# A helical minibinder against a Bacteroidota sugar epimerase

A tryptophan, flanked by a threonine and a proline, marks this site on a sugar epimerase from Bacteroidota. Its large indole ring offers a broad nonpolar face among loops, strands and a short stretch of helix. The binder is a helical miniprotein of 91 residues.

Target sequence: MSKDNLKKKPINSLVGGLAKDARGQIRYVNEFDMSLVKRFYILKNADLSIIRGWRGHKKQQRWFYTLSGSFNIYLVEVDNWITSSRDLSVLKVVSNASDMSLLNVPAGYATAFQALEPDSEILVFADSTIEVGENDDYTWPLNYFNNHKYF

Starting binder: MSMLEELEELIKELEEKMEDPSLSKKEQRLAKSLGNFAAVLIGYLEEYAKKGPEVIKKEVREFLEEQKHEVPPDDYELQKPLVEAFFKSLD

Predicted complex (target, then binder):
């Protein structure tokens, strides 16, 4: 076993579904183990020109589920939580309400959000309380990481 | 002592506080928060030669204004005097 595999926290998705009939629809993600979840919130940017970020958590993981519209979600795996490198790679994930998909972002990531449609909303679950989360909250300016090709 | 050296020394002190079990969890959190902010200021110093002091001051002022709405009030109150010292060092 290589020392380089000591810790690995992959981004992943849980694919949910949609049940639809004459009464309407129910969207669900039945495989989501919510026993870890301590809080949630809903994010809506003021308009399409806004990119909200960078905000990161060393210990907290998050789950994102787009309720309406769509987002670019930009992700950076942070190397050092005090003197973060500026040239870290940026991953872009497109999250659409029509995906019925819950994106899990492990601890150790910074994120930024850009709505792609008017009135887009994204539900965010977190595995820490607000009090614990405030102890684990890091921010950077929008132009901090190697995000030039996106914004 | 240069602003870069002052920021580096501050970060070193804050790294010790972040893990100091004799400090409260709030004190450890504030050390983490201020350390993160100080590191961002070092990033701005690295861009000084390209952008000059007025652009740097503007960008830092905008970031501090974002912080007012994104971090708890105690964190923001620690950031303000550090930004004032940082601006003075660019004069």
């Amino acid at each position: 076993m290589s020392k380089d595999n000591l810790k690995k926290k992959p981004i992943n998705s849980l694919v949910g579904g949609l049940a639809k009939d004459a009464r309407g629809q129910i969207r669900y993600v039945n495989e989501f183990d919510m026993s870890l979840v301590k809080r949630f919130y809903i994010l809506k940017n003021a308009d399409l020109s806004i990119i909200r970020g960078w905000r990161g958590h060393k210990k907290q993981q998050r789950w994102f589920y787009t309720l309406s519209g769509s987002f670019n979600i930009y992700l950076v795996e942070v190397d050092n939580w005090i003197t973060s490198s500026r040239d870290l790679s940026v991953l872009k994930v497109v999250s659409n309400a029509s995906d019925m998909s819950l994106l899990n972002v492990p601890a150790g990531y910074a994120t930024a959000f850009q709505a792609l449609e008017p009135d887009s909303e994204i539900l965010v679950f977190a595995d820490s309380t607000i009090e614990v989360g405030e102890n684990d909250d890091y921010t950077w300016p929008l132009n901090y990481f190697n995000n030039h090709k996106y914004f | 002592m240069s602003m870069l050296e002052e920021l580096e020394e501050l970060i070193k002190e804050l790294e010790e506080k972040m893990e100091d079990p004799s400090l409260s969890k709030k004190e450890q959190r504030l050390a983490k928060s201020l350390g993160n902010f100080a590191a961002v200021l070092i990033g701005y110093l690295e861009e000084y030669a390209k952008k000059g002091p007025e652009v740097i001051k503007k960008e830092v002022r905008e970031f501090l204004e974002e912080q007012k709405h994104e971090v708890p009030p105690d964190d923001y109150e620690l950031q303000k005097p550090l930004v004032e010292a940082f601006f003075k060092s660019l004069d």

All structures and binding changes here come from computation on predicted interfaces, not from measurement.

The tryptophan is target W140, which the starting binder meets with V40 of helix 2 and F63 of helix 3. Each step alters the incumbent, the best design so far, and is compared with it.

## 1. R29->M/Y44->Q

With R29->M/Y44->Q, computed binding goes down. In helix 2 of the binder, R29 hydrogen-bonds to target N135 and Y44 rests against target P141. Methionine lacks arginine's donors and glutamine lacks a ring, so either could be costly, but the variant cannot be placed reliably. The starting design stays.

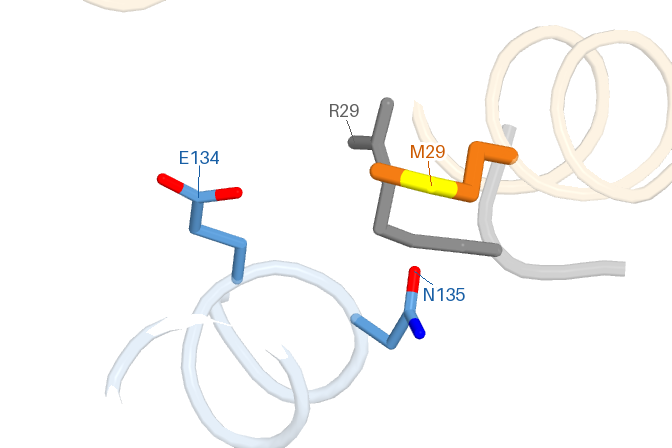
R29->M near target E134 and N135, with the old side chain gray, the new one orange and target residues blue. Only one of the repeated predictions is pictured each time, with dashes for its possible hydrogen bonds; some don't hold up in repeat predictions, and the text doesn't count them.

## 2. E15->W/V40->I

The pair E15->W/V40->I is predicted to bind worse. Binder E15, in helix 1, only grazes target I82, while V40 lies against target W140 and P141. Both replacements add bulk and might crowd the interface, though the modelled placement is too uncertain to tell. Neither is kept.

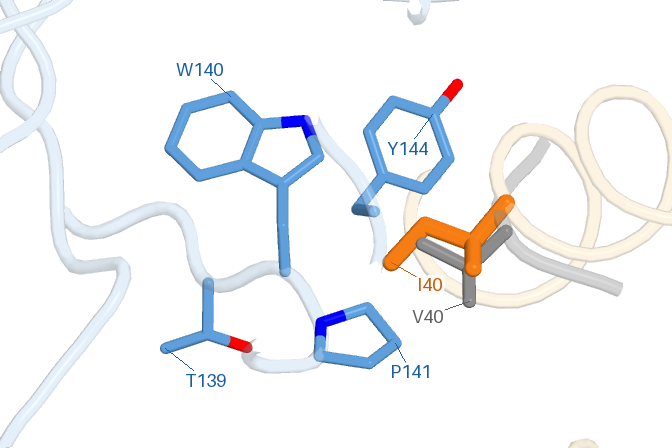
V40->I beside target T139, W140, P141 and Y144.

## 3. K25->S/E70->Q

After K25->S/E70->Q, computed binding is essentially unchanged. Binder K25 has no stable contact, and serine merely brushes target N135. Binder E70, in helix 3, forms salt bridges with target R52 and R55 and a backbone hydrogen bond to R55; neutral glutamine retains just a faint touch on R55. These bridges may therefore contribute little, unless serine offsets their loss. The incumbent stands.

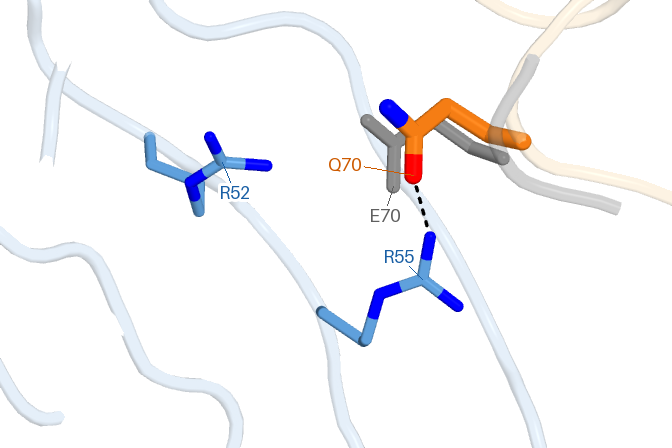
E70->Q with target R52 and R55.

## 4. I11->F/E46->S

The I11->F/E46->S variant ranks about level with the incumbent. Both binder residues are peripheral, I11 skimming target I82 and T83, and E46 skimming target R86. That would fit a neutral result, but the variant's position is uncertain and its contacts cannot be read. It is set aside.

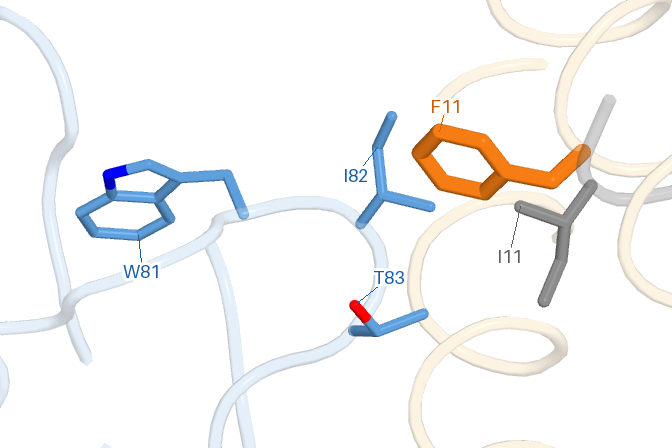
I11->F near target W81, I82 and T83.

## 5. E47->R

E47->R makes a poorer predicted binder. In helix 2, binder E47 forms a salt bridge with target R86. Reversing the charge plausibly turns attraction into repulsion, although no dependable structure emerges to confirm it. Glutamate stays.

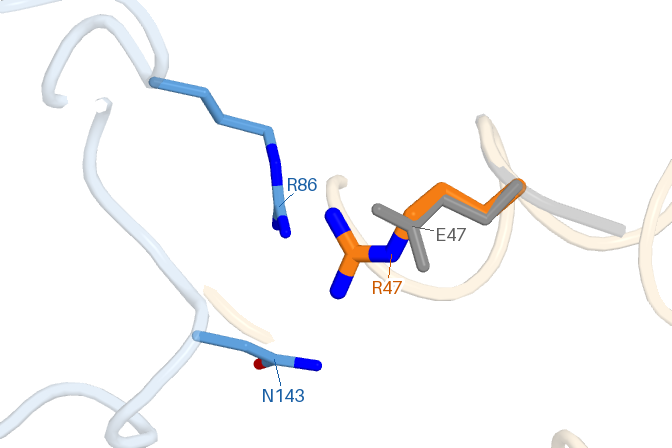
E47->R near target R86 and N143, with the variant laid onto the earlier design's pose.

## 6. F63->Y/E70->D

Computed binding goes up sharply with F63->Y/E70->D. Binder F63 lies against target W140 and P141. Tyrosine preserves that contact and adds hydrogen bonds to T139 and to the backbone of T139 and W140. The shorter D70 keeps its salt bridge and backbone hydrogen bond with target R55 but gives up R52.

A hydroxyl that finds polar partners without sacrificing ring packing is an attractive explanation, yet the two substitutions are not tested separately. Both enter the incumbent.

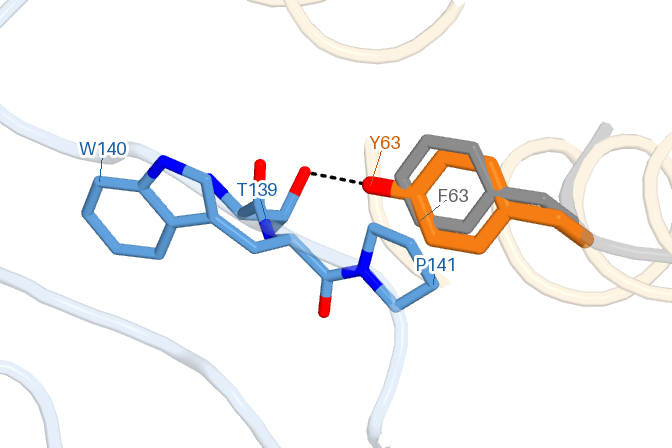
F63->Y against target T139, W140 and P141.

## 7. A39->N/Y63->H

The combination A39->N/Y63->H ranks far lower. Binder A39 sits against target T83, where a larger, polar asparagine may fit badly. Histidine at binder position 63 is shorter than tyrosine and probably cannot reach the same hydrogen-bond partners. The complex is too ill-defined to apportion the loss, and both are discarded.

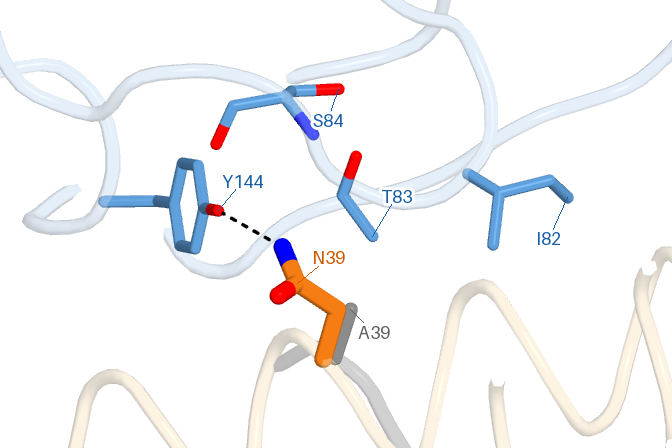
A39->N near target I82, T83, S84 and Y144.

## 8. E66->Q

E66->Q is computed to be unfavorable. Binder E66, in helix 3, has no lasting target contact, whereas glutamine hydrogen-bonds to the backbone of target G53. The contacts do not explain the decline, and they show that an extra hydrogen bond need not improve a prediction. E66 remains.

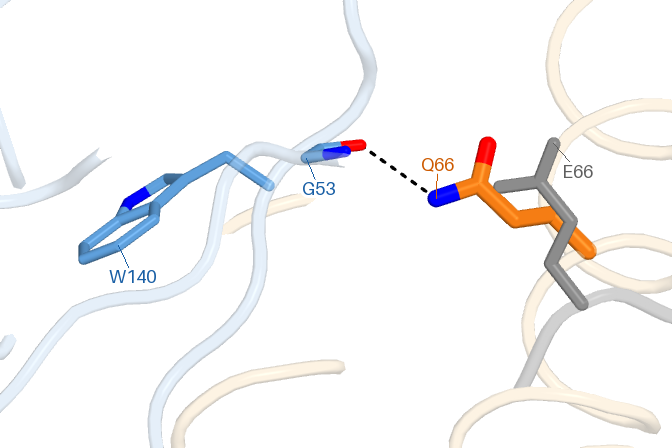
E66->Q with target G53 and W140.

## 9. N36->P

With N36->P, the design is predicted to bind far worse. Binder N36 leans on target Y138 and hydrogen-bonds to the backbone of T139. Proline has no donor for such a bond and tends to kink a helix, so it may disturb helix 2 more widely. The variant has no trustworthy placement and is dropped.

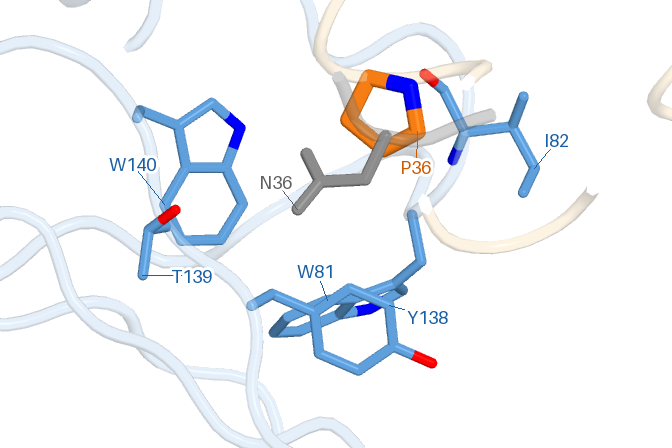
N36->P near target Y138, T139 and W140.

## 10. N36->K

N36->K ranks lower than the incumbent. Lysine keeps the bond to the target T139 backbone but lies against W140 instead of Y138. Binder K32 gains contact with target I82 and a hydrogen bond to Y138, while losing its bond to the D137 backbone. Binder V40 loses contact with W140, and Y63 loses its bond to that residue's backbone. The longer chain appears to unsettle neighbors that compact asparagine accommodates, and N36 is retained.

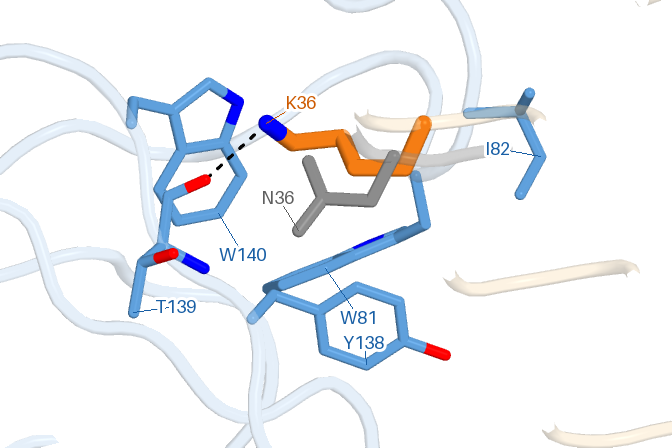
N36->K near target Y138, T139 and W140.

## 11. G35->A

G35->A yields a better predicted binder. Glycine at this helix 2 position scarcely reaches target I82, while alanine's methyl group settles against it. The gain probably comes from filling a small hydrophobic gap, perhaps helped by alanine's greater preference for helices. A35 joins the incumbent.

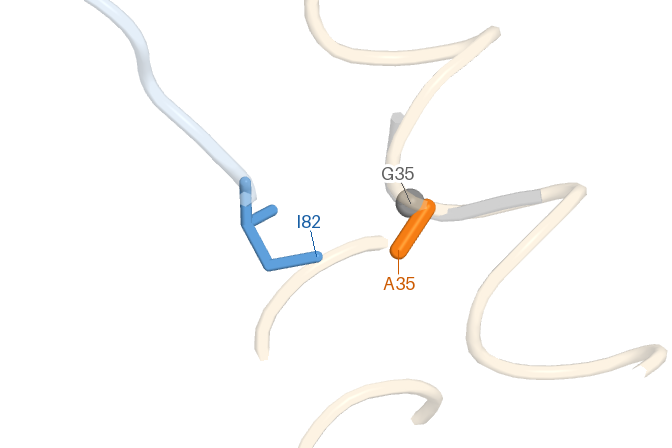
G35->A beside target I82.

## 12. G43->Y

For G43->Y, computed binding goes up. Binder G43, two turns farther along helix 2, makes only glancing contact with target R86. Tyrosine nestles against R86, P141 and Y144, whose flat or nonpolar surfaces suit an aromatic ring. Elsewhere, binder P72 gains contact with target E134, and V40 loses W140. Filling the space beside the glycine seems to outweigh that loss, and Y43 is carried forward.

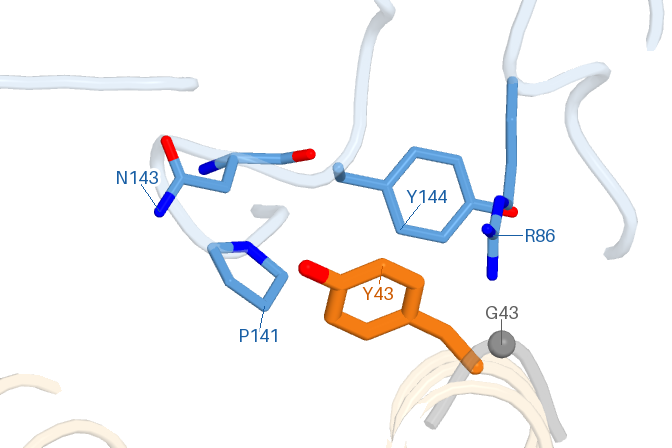
G43->Y among target R86, P141, N143 and Y144.

## 13. Y44->V/P72->H

The Y44->V/P72->H variant is predicted to bind worse. Valine gives up the contact of binder Y44 with target P141, and histidine in the binder's loop hardly meets target E134, where P72 rested. Binder K32 gains contact with target N135, but Y63 loses its bond to the W140 backbone. Reduced packing at either position could be responsible, and neither substitution is adopted.

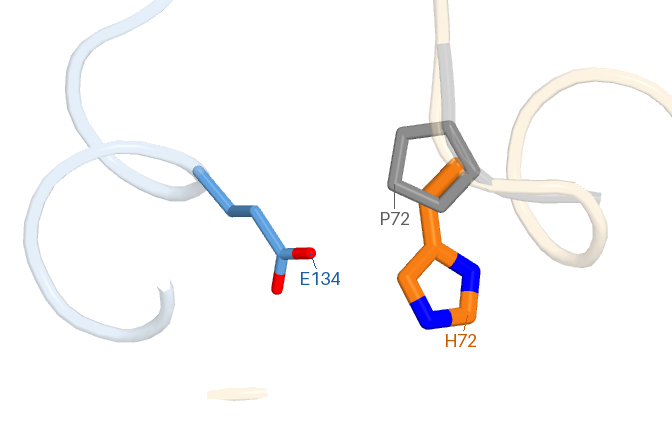
P72->H beside target E134.

## 14. K32->A

Computed binding goes down with K32->A. Binder K32 extends from helix 2 to lie along target Y138 and hydrogen-bond to the D137 backbone. Alanine does neither and only brushes target I82. Binder R29 gains a hydrogen bond to target N135 but loses contact with E134, and A39 loses I82. Lysine's long nonpolar stem and polar tip both appear useful, and it stays.

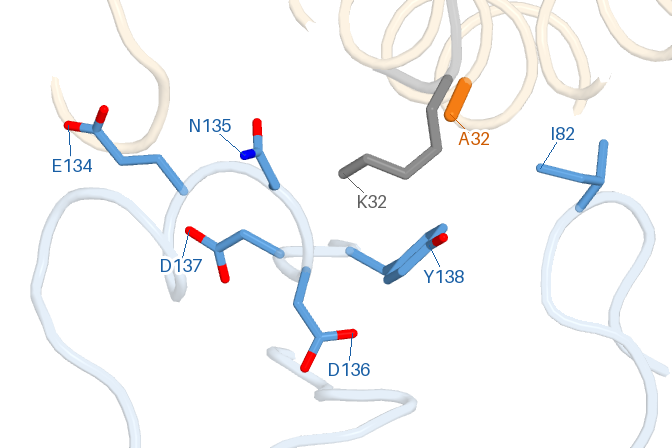
K32->A near target I82, D137 and Y138.

## 15. R29->F/Y63->D

R29->F/Y63->D produces a far poorer predicted binder. Phenylalanine keeps the contact of binder R29 with target N135 but not E134. Aspartate loses all of Y63's hydrogen bonds and its packing against target W140, just grazing P141. Binder D70 also loses its backbone bond to target R55, while K32 gains a bond to the N135 backbone. Removing the tyrosine is the likelier cause, though it is not isolated. The incumbent holds.

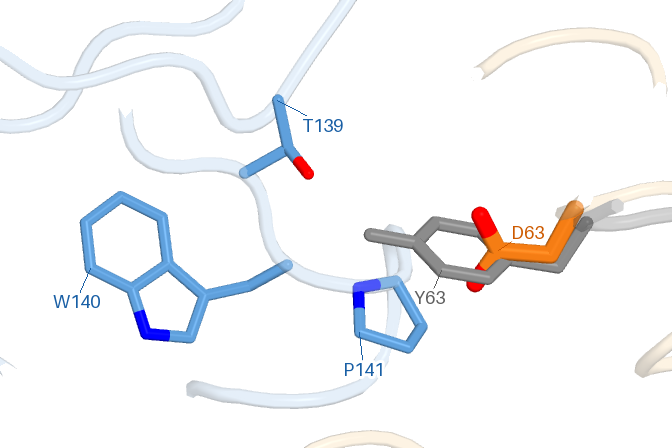
Y63->D near target T139, W140 and P141.

## What this target wants from a binder

The best design comes from step 12 and carries G35->A/G43->Y/F63->Y/E70->D. It is predicted to bind far better than the start, with a confidently modelled interface.

Final binder: MSMLEELEELIKELEEKMEDPSLSKKEQRLAKSLANFAAVLIYYLEEYAKKGPEVIKKEVREYLEEQKHDVPPDDYELQKPLVEAFFKSLD

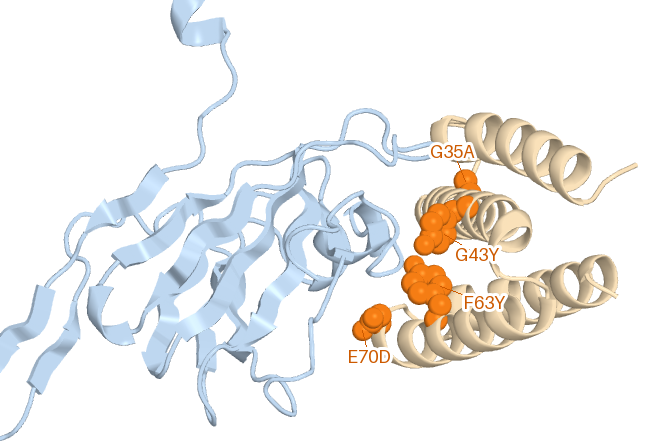
The whole final complex, with the target pale blue, the binder pale orange and side chains that differ from the start as orange spheres.

The predictions favor a binder that combines packing with hydrogen bonds along target D137 to P141. Binder Y63 does both, supported by Q67 at target T139, although its benefit is always seen alongside other substitutions. Long K32 and compact N36 flank target Y138 and bond to the neighboring backbone.

Around this center, the predictions favor filling gaps along binder helix 2: a methyl group at position 35 against target I82, and an aromatic ring at 43 against target R86, P141 and Y144. Binder V40 and Y44 add nonpolar contact with P141. An acid at binder position 47 suits target R86, while the need for one at 70, opposite R55, is less clear.

The predictions disfavor proline or lysine at binder position 36, arginine at 47, alanine at 32 and glutamine at 66. Replacing Y63 with a shorter polar residue also looks best avoided, since both paired variants that do so rank far lower.